Target: MIP18 family-like domain-containing protein, from *Methanobrevibacter*; the sequence may be one domain of it: MSEDIVSDIRNAIYPVLDPHMGISVIDMGIVQSIDVNDGVADIVIKPTNPACMSITRVAVQVKELAGRVEGVDKVHVKIIEHAMADTLNEMINRD

Starting minibinder, the first working design: SYATVMAMLISKFLSKESLREFIRRNRSELNDRHIDQVRRLIDLIDSGPGAVARMAKVIAGMDLSLTDKLEQAIPEAYQRQQ

Computed backbone of the complex, before any changes:
Amino acid sequence: MSEDIVSDIRNAIYPVLDPHMGISVIDMGIVQSIDVNDGVADIVIKPTNPACMSITRVAVQVKELAGRVEGVDKVHVKIIEHAMADTLNEMINRD
Amino acid sequence: SYATVMAMLISKFLSKESLREFIRRNRSELNDRHIDQVRRLIDLIDSGPGAVARMAKVIAGMDLSLTDKLEQAIPEAYQRQQ
Repeated sequence: MSEDIVSDIRNAIYPVLDPHMGISVIDMGIVQSIDVNDGVADIVIKPTNPACMSITRVAVQVKELAGRVEGVDKVHVKIIEHAMADTLNEMINRD
Repeated sequence: SYATVMAMLISKFLSKESLREFIRRNRSELNDRHIDQVRRLIDLIDSGPGAVARMAKVIAGMDLSLTDKLEQAIPEAYQRQQ
């Protein structure tokens, strides 16, 4: 049930590229996990280095595209292993 | 939106003087449009309710060259607040 939604999310966010490498954030391993529970998608992303501010653009794009998937009511993106993770997570997940 | 997140980050970590210093430090790489856009942010920062939304509209009109440079100023300011 939730696995079909997870696959739909993965496909929807696949076109999001790392702006420096031009490679999908899925193929680069930037997207660490996708979990869906009761219409809430929890997506964990890890930047290629702990100071990369490009992760902000990636996180916003991932949140927007994942939120368009049928069956997804809310998207929570969690940035891990970034020097400013707490601040970025607070601002990105504000609705 | 990305522009809104950037506006919130700039409002939290940068100041009018930080943005003036940003222009000075990057002068050789900024065109007149870039400088005008940053000066709009200077006018809007700390201007009260709705400032973030107005700053976001300015940021949405910026090219990638300018937003990349502004992005780099934020971690520097964050580290100074540690």

All structures and binding outcomes described here are computed predictions, not laboratory measurements.

**Candidate 1: Y2Q and M8F**

Both edits fall on the binder's helix 1. Predicted affinity decreases sharply, and the starting sequence remains the working design. There, Y2 lies against target residues T56 and R57 and hydrogen-bonds to R57, while M8 rests on target M91 and R94. The candidate has no reliably modelled pose, so its new contacts cannot be read. Glutamine is polar but lacks tyrosine's aromatic ring, which may cost contact at T56 and R57. Because the edits are made together, the drop cannot be assigned to either one.

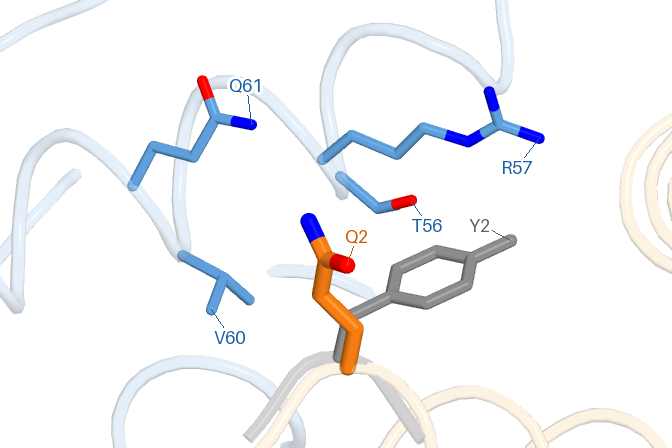
Close-up of Y2Q, with the old side chain in gray, the new one in orange and target residues T56, R57, V60 and Q61 in blue. Dashes in these pictures mark polar contacts in a single prediction; the description keeps to bonds found in a majority of the models.

**Candidate 2: L64R and I74K**

Here two greasy residues on the binder's helix 5 become positively charged. The modelled interaction gets weaker, and the working design is unchanged. In it, L64 only grazes target R57, whereas I74 sits against target M84. Neither replacement can be placed with confidence. A likely reason for the loss is that R64 brings a positive charge towards R57, which is also positive, while K74 puts a charge where a greasy side chain had met a methionine. The pair leaves their separate shares unknown.

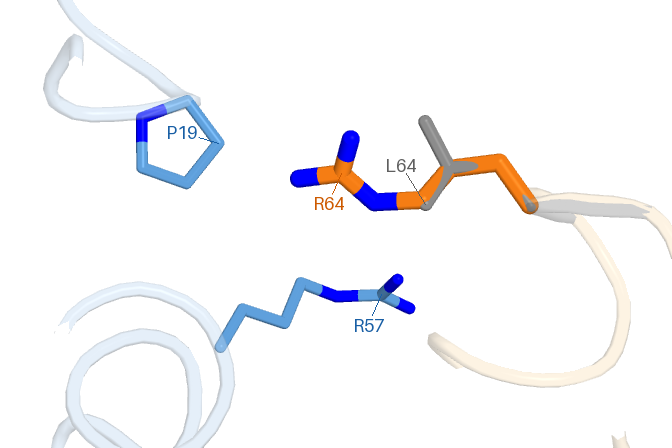
Close-up of L64R laid onto the earlier design's pose, with target residues P19 and R57.

**Candidate 3: E71L and Y78W**

These edits are also on helix 5. Computed binding goes up, and both are carried into the working design. Before the change, E71 touches target M53 and forms a salt bridge with target R57; L71 keeps the M53 contact but gives up the salt bridge. At position 78, tyrosine meets target M84, and the larger tryptophan reaches A83 as well. Elsewhere, the binder's Y2 gains contact with target V60, but Y2 and T67 both lose their hydrogen bonds to R57, and V5 loses T56. The broader aromatic surface of W78 may outweigh those losses, though the two edits are not separated.

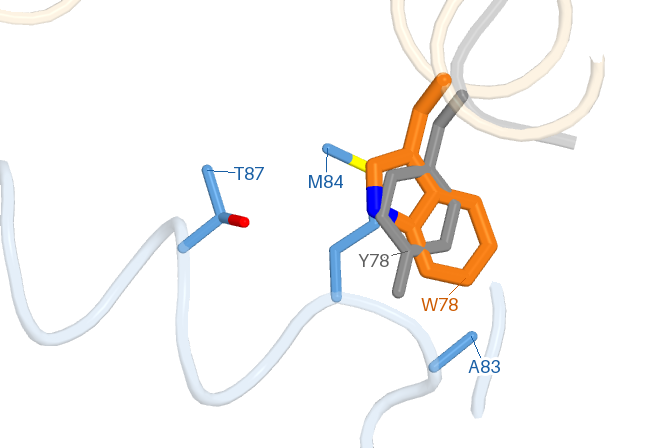
Close-up of Y78W, with target residues A83, M84 and T87.

**Candidate 4: Y2D and F13W**

Two aromatic positions on helix 1 change, one to an acid and one to a larger aromatic. Predicted affinity falls by a large margin, so the working design stays as it is. Its Y2 covers target T56, R57 and V60, and its F13 sits on target M84 and T87. The candidate's pose is too uncertain to show what replaces those contacts. Aspartate could in principle attract R57, but it is small and has no ring to cover the neighbouring surface. Whether F13W also does harm cannot be told from this pair.

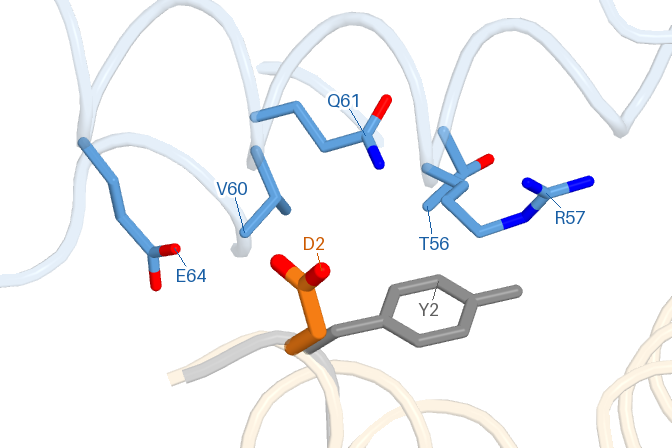
Close-up of Y2D laid onto the earlier design's pose, with target residues T56, R57, V60, Q61 and E64.

**Candidate 5: L9N and L71I**

One edit is on helix 1 and the other on helix 5. Computed binding goes down steeply, and neither is kept. In the working design, L9 nestles against target L88 and M91, and L71 against target M53. No dependable pose is available for the new side chains. L9N offers the plainer explanation, since it places a polar group against two greasy target residues, while L71I exchanges one greasy side chain for another of the same size. That remains an inference, as the edits arrive together.

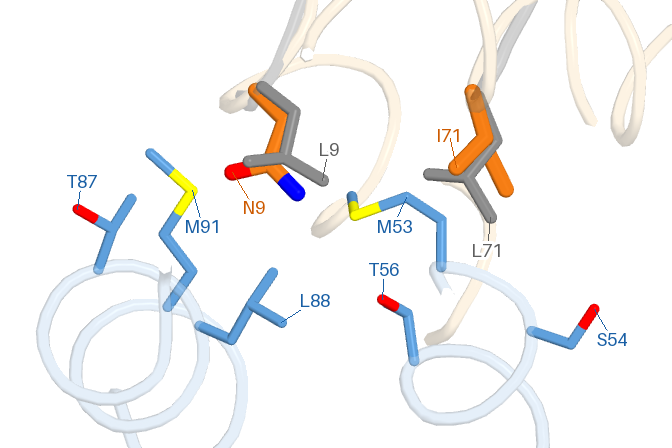
Close-up of L9N and L71I laid onto the earlier design's pose, with target residues M53, S54, T56, T87, L88 and M91.

**Candidate 6: P75F**

This single edit is on helix 5. The modelled interaction becomes much stronger, and F75 enters the working design. Proline at this position touches target M53 and M84. Phenylalanine keeps both and adds A51 and A83, so it spans more of the surface formed by the target's loops and the helix residue M53. Its larger, greasy ring probably suits these mostly nonpolar neighbours. With no other edit present, the gain belongs to P75F.

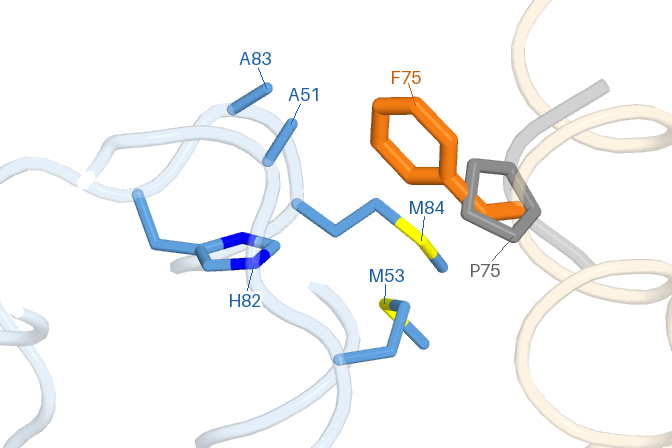
Close-up of P75F, with target residues A51, M53, H82, A83 and M84.

**Candidate 7: M8W and K12W**

Tryptophan replaces two helix 1 residues. Predicted affinity decreases, and the working design keeps M8 and K12. W8 still meets target M91 and R94, just as M8 does. K12, by contrast, lies along target T87 and M91, and W12 holds no lasting contact with the target. The bulk of the new ring may be hard to accommodate at position 12. Still, the retained contacts at position 8 do not prove that M8W is harmless.

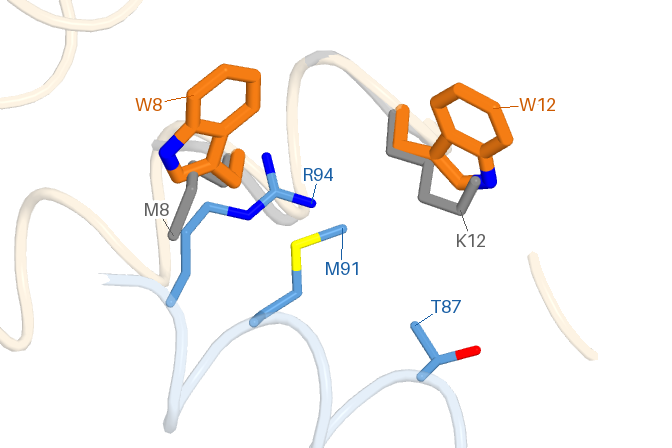
Close-up of M8W and K12W, with target residues T87, M91 and R94.

**Candidate 8: M8R and L71E**

M8R is new to helix 1, while L71E restores the starting residue on helix 5. Computed binding goes up, and both edits join the working design. R8 keeps the contacts with target M91 and R94 and adds a side-chain hydrogen bond to the backbone of M91, although it also sits near the like charge of R94. E71 still touches target M53, but its original salt bridge with R57 does not return. The hydrogen bond from T67 to R57 does, and F75 gains contact with target H82. The extra polar contacts may help, but the gain cannot be divided between the edits.

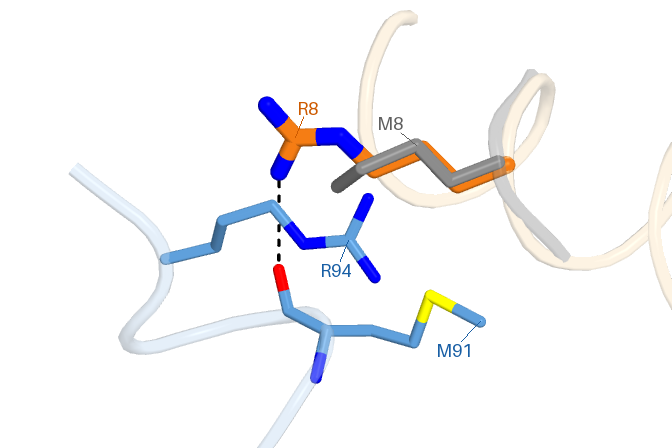
Close-up of M8R, with target residues M91 and R94.

**Candidate 9: S1W and L9I**

This pair alters the start of the binder and a buried-facing position on helix 1. Predicted affinity drops heavily, leaving the working design in place. S1 only brushes target V60 and E64, and W1 makes fuller contact with both. L9 touches target L88 and M91, whereas I9 keeps only M91. The added contact at position 1 evidently does not rescue the candidate. The different branching of isoleucine may fit less well beside L88, but S1W could contribute to the loss too.

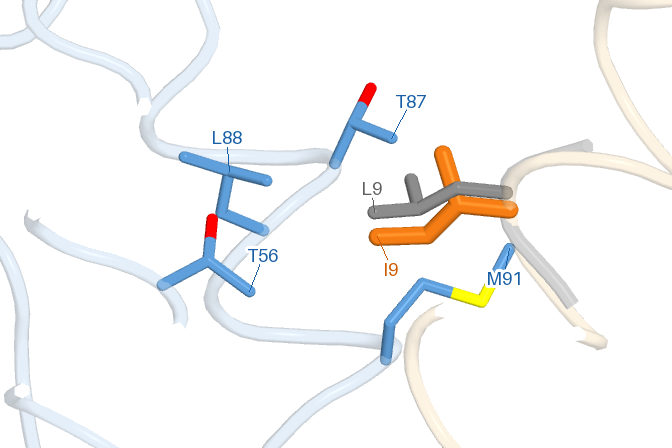
Close-up of L9I, with target residues T56, T87, L88 and M91.

**Candidate 10: Y2D and R8N**

Both edits are on helix 1. The modelled interaction is far weaker, and neither edit is retained. D2 still meets target R57 and V60 but loses T56. N8 keeps M91 while giving up R94 and the hydrogen bond to the M91 backbone. Nearby, V5 shifts from M91 and I92 towards T56, and on helix 5 D68 gains contact with target H20. The smaller side chains probably cover less of the target, but the shares of the two edits stay unresolved.

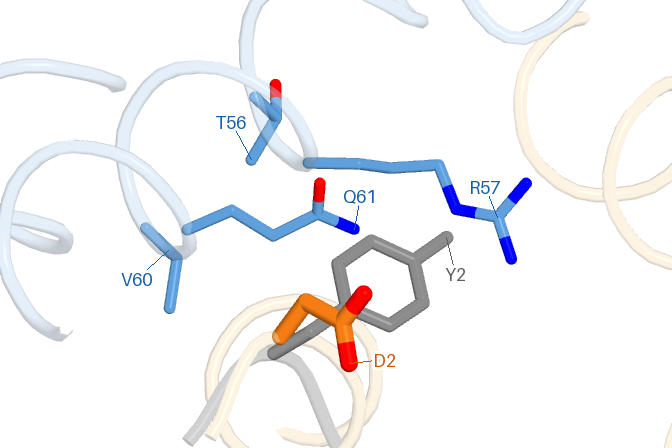
Close-up of Y2D, with target residues T56, R57, V60 and Q61.

**Candidate 11: L9Q and I74M**

Helix 1 and helix 5 each receive one edit. Computed binding goes down by a wide margin, and the working design holds. Q9 remains against target M91 but loses L88. I74 now has only slight contact with M53 and M84, and M74 has none that lasts. V5 and R8 also lose their contacts with M91, including R8's hydrogen bond to its backbone. A polar glutamine is likely a poor match for the greasy surface around L88 and M91, though I74M is not ruled out as a contributor.

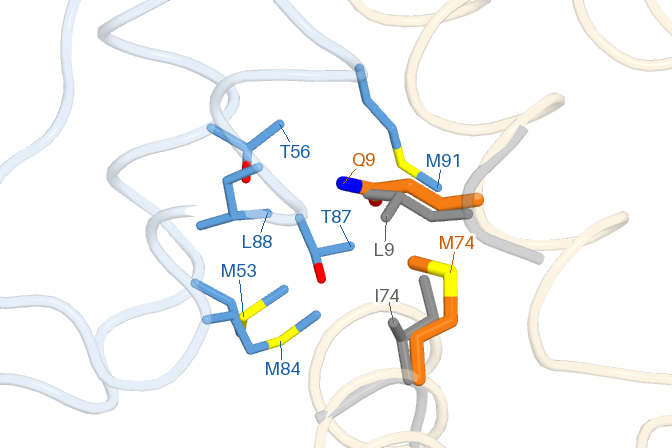
Close-up of L9Q and I74M, with target residues M53, T56, M84, T87, L88 and M91.

**Candidate 12: T67R**

A small polar residue on helix 5 gives way to a long, positively charged one. Predicted affinity decreases, so T67 stays in the working design. T67 hydrogen-bonds to target R57, while R67 makes no stable contact with the target. Repulsion between two positive charges is a reasonable explanation. As the only edit, T67R accounts for the loss.

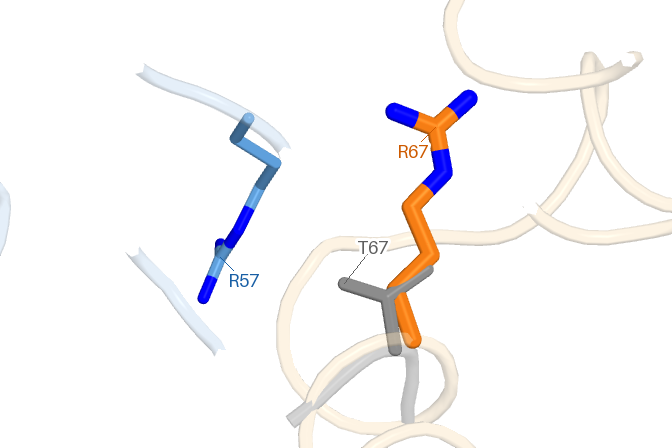
Close-up of T67R, with target residue R57.

**Candidate 13: K12D**

On helix 1, a positive charge becomes a negative one. Predicted affinity is essentially unchanged, and the working design keeps K12. Both lysine and the shorter aspartate touch target M91. The preserved contact fits the flat result, and suggests that the charge at this position matters little.

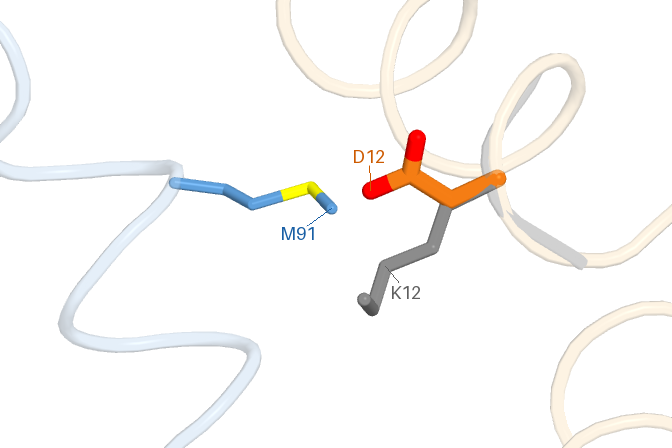
Close-up of K12D, with target residue M91.

**Candidate 14: R8S**

This edit shortens the helix 1 side chain introduced earlier. The modelled interaction stays about as strong as before, and R8 is kept. S8 still touches target M91 but loses R94 and the hydrogen bond to the M91 backbone; V5 also loses V60. Relief from the like charge of R94 may offset the missing contacts. The contacts alone do not settle why the result is so even.

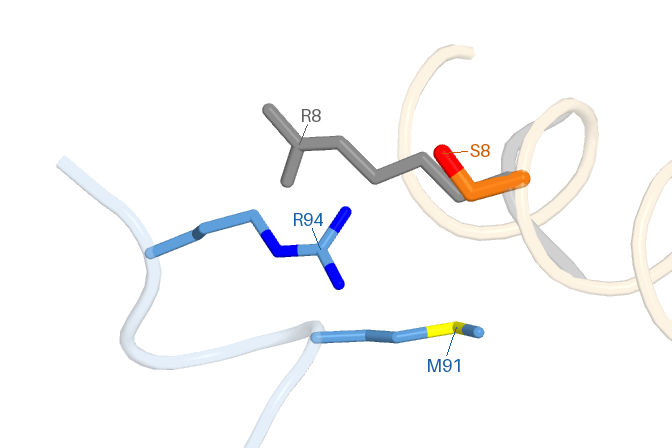
Close-up of R8S, with target residues M91 and R94.

**Candidate 15: L9M and F75L**

One greasy side chain replaces another on each of helices 1 and 5. Computed binding barely moves, and the working design remains. M9 retains both L88 and M91 on the target. L75 retains A51, M53 and M84 but no longer reaches H82 or A83. The conserved greasy character may explain the near-equal result, although a small gain from one edit could hide a small loss from the other.

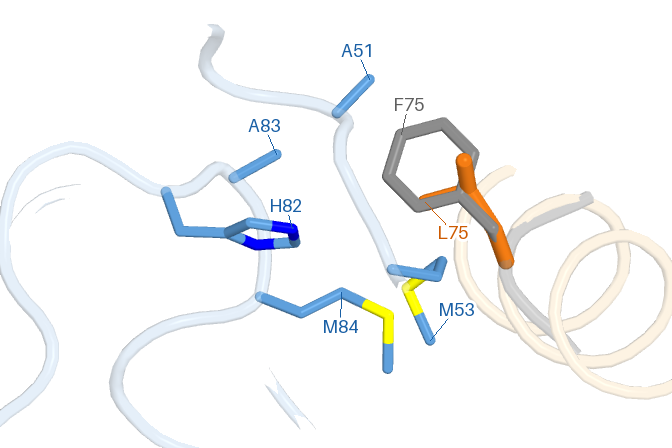
Close-up of F75L, with target residues A51, M53, H82, A83 and M84.

**Candidate 16: L9F and D68T**

Position 9 gains an aromatic ring, while helix 5 loses an acid. The modelled interaction gets weaker, and the edits are set aside. F9 still touches target L88 and M91. D68 hydrogen-bonds to target H20, and T68 has no steady contact in its place. V5 also loses M91, as does R8's hydrogen bond to that residue's backbone. F9 may be too bulky for its neighbours to keep their places, but the lost H20 contact is an equally possible cause.

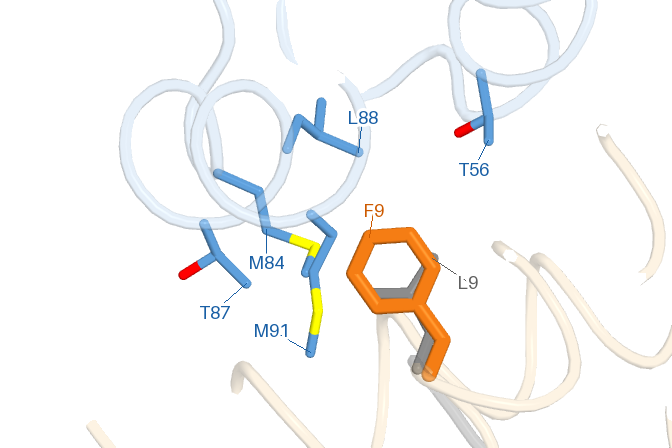
Close-up of L9F, with target residues T56, M84, T87, L88 and M91.

**Candidate 17: E71R**

This lone edit reverses the charge at a helix 5 position. Predicted affinity falls severely, and E71 stays. R71 keeps contact with target M53 and even adds a hydrogen bond to its backbone. Meanwhile, T67 loses its hydrogen bond to R57, and F75 loses H82 and A83. Placing another positive charge in the neighbourhood of R57 is a probable reason, and the one new hydrogen bond does not make up for it.

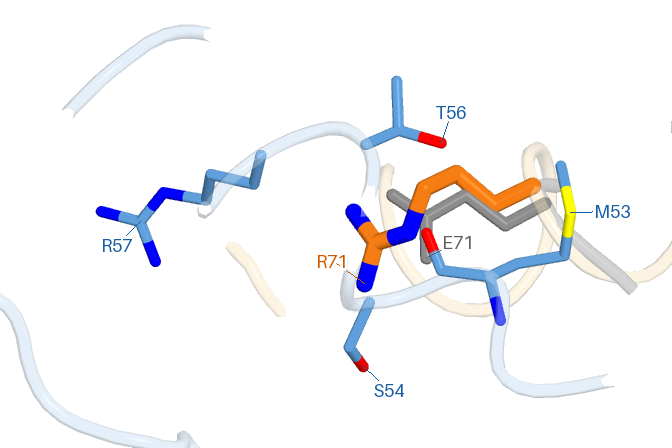
Close-up of E71R, with target residues M53, S54, T56 and R57.

**The final design**

The overall best is the working design set by candidate 8. It differs from the start by M8R, P75F and Y78W, and its predicted affinity is far higher. Its sequence is: SYATVMARLISKFLSKESLREFIRRNRSELNDRHIDQVRRLIDLIDSGPGAVARMAKVIAGMDLSLTDKLEQAIFEAWQRQQ

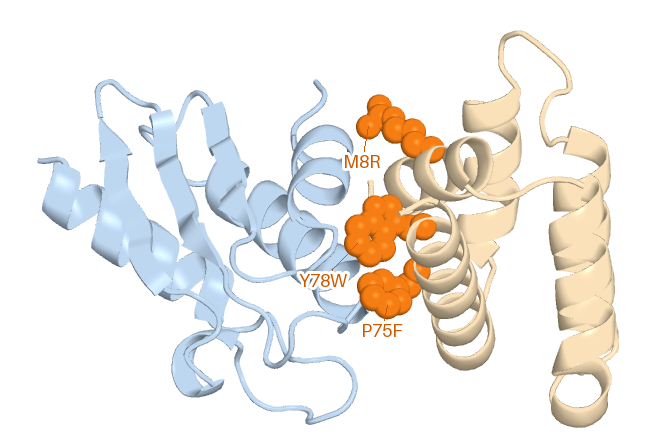
The whole final complex, with the target in pale blue, the binder in pale orange and the side chains that differ from the start as orange spheres.

**What this target wants from a binder**

The predictions favor a greasy, partly aromatic face built from the binder's helices 1 and 5. Position 75 carries the clearest lesson: a large nonpolar side chain suits the surface of A51, M53, A83 and M84, and phenylalanine far outperforms proline there. Leucine may serve nearly as well, though it was tried only alongside L9M. Tryptophan at 78 extends the same patch and arrives with a gain, but its own effect is not isolated.

On helix 1, position 9 appears to need a flexible, greasy side chain against L88 and M91. Leucine is favored and methionine seems tolerated, while the candidates with asparagine, glutamine, isoleucine or phenylalanine all lose, each with a second edit present. Y2 looks valuable beside T56, R57 and V60, since every candidate that replaces it falls sharply, again always in company. Position 8 is more forgiving: arginine and serine are predicted to perform alike. Position 12 accepts either charge, but tryptophan there comes with a loss.

Around R57, the advice is to avoid added positive charge. T67R and E71R each weaken predicted binding on their own, E71R severely, and L64R appears in a weaker pair. A small polar residue at 67 and glutamate at 71 are the favored choices; leucine at 71 also occurs in improved designs. At 68, keeping aspartate near H20 is the cautious option, as its replacement was tested only together with L9F.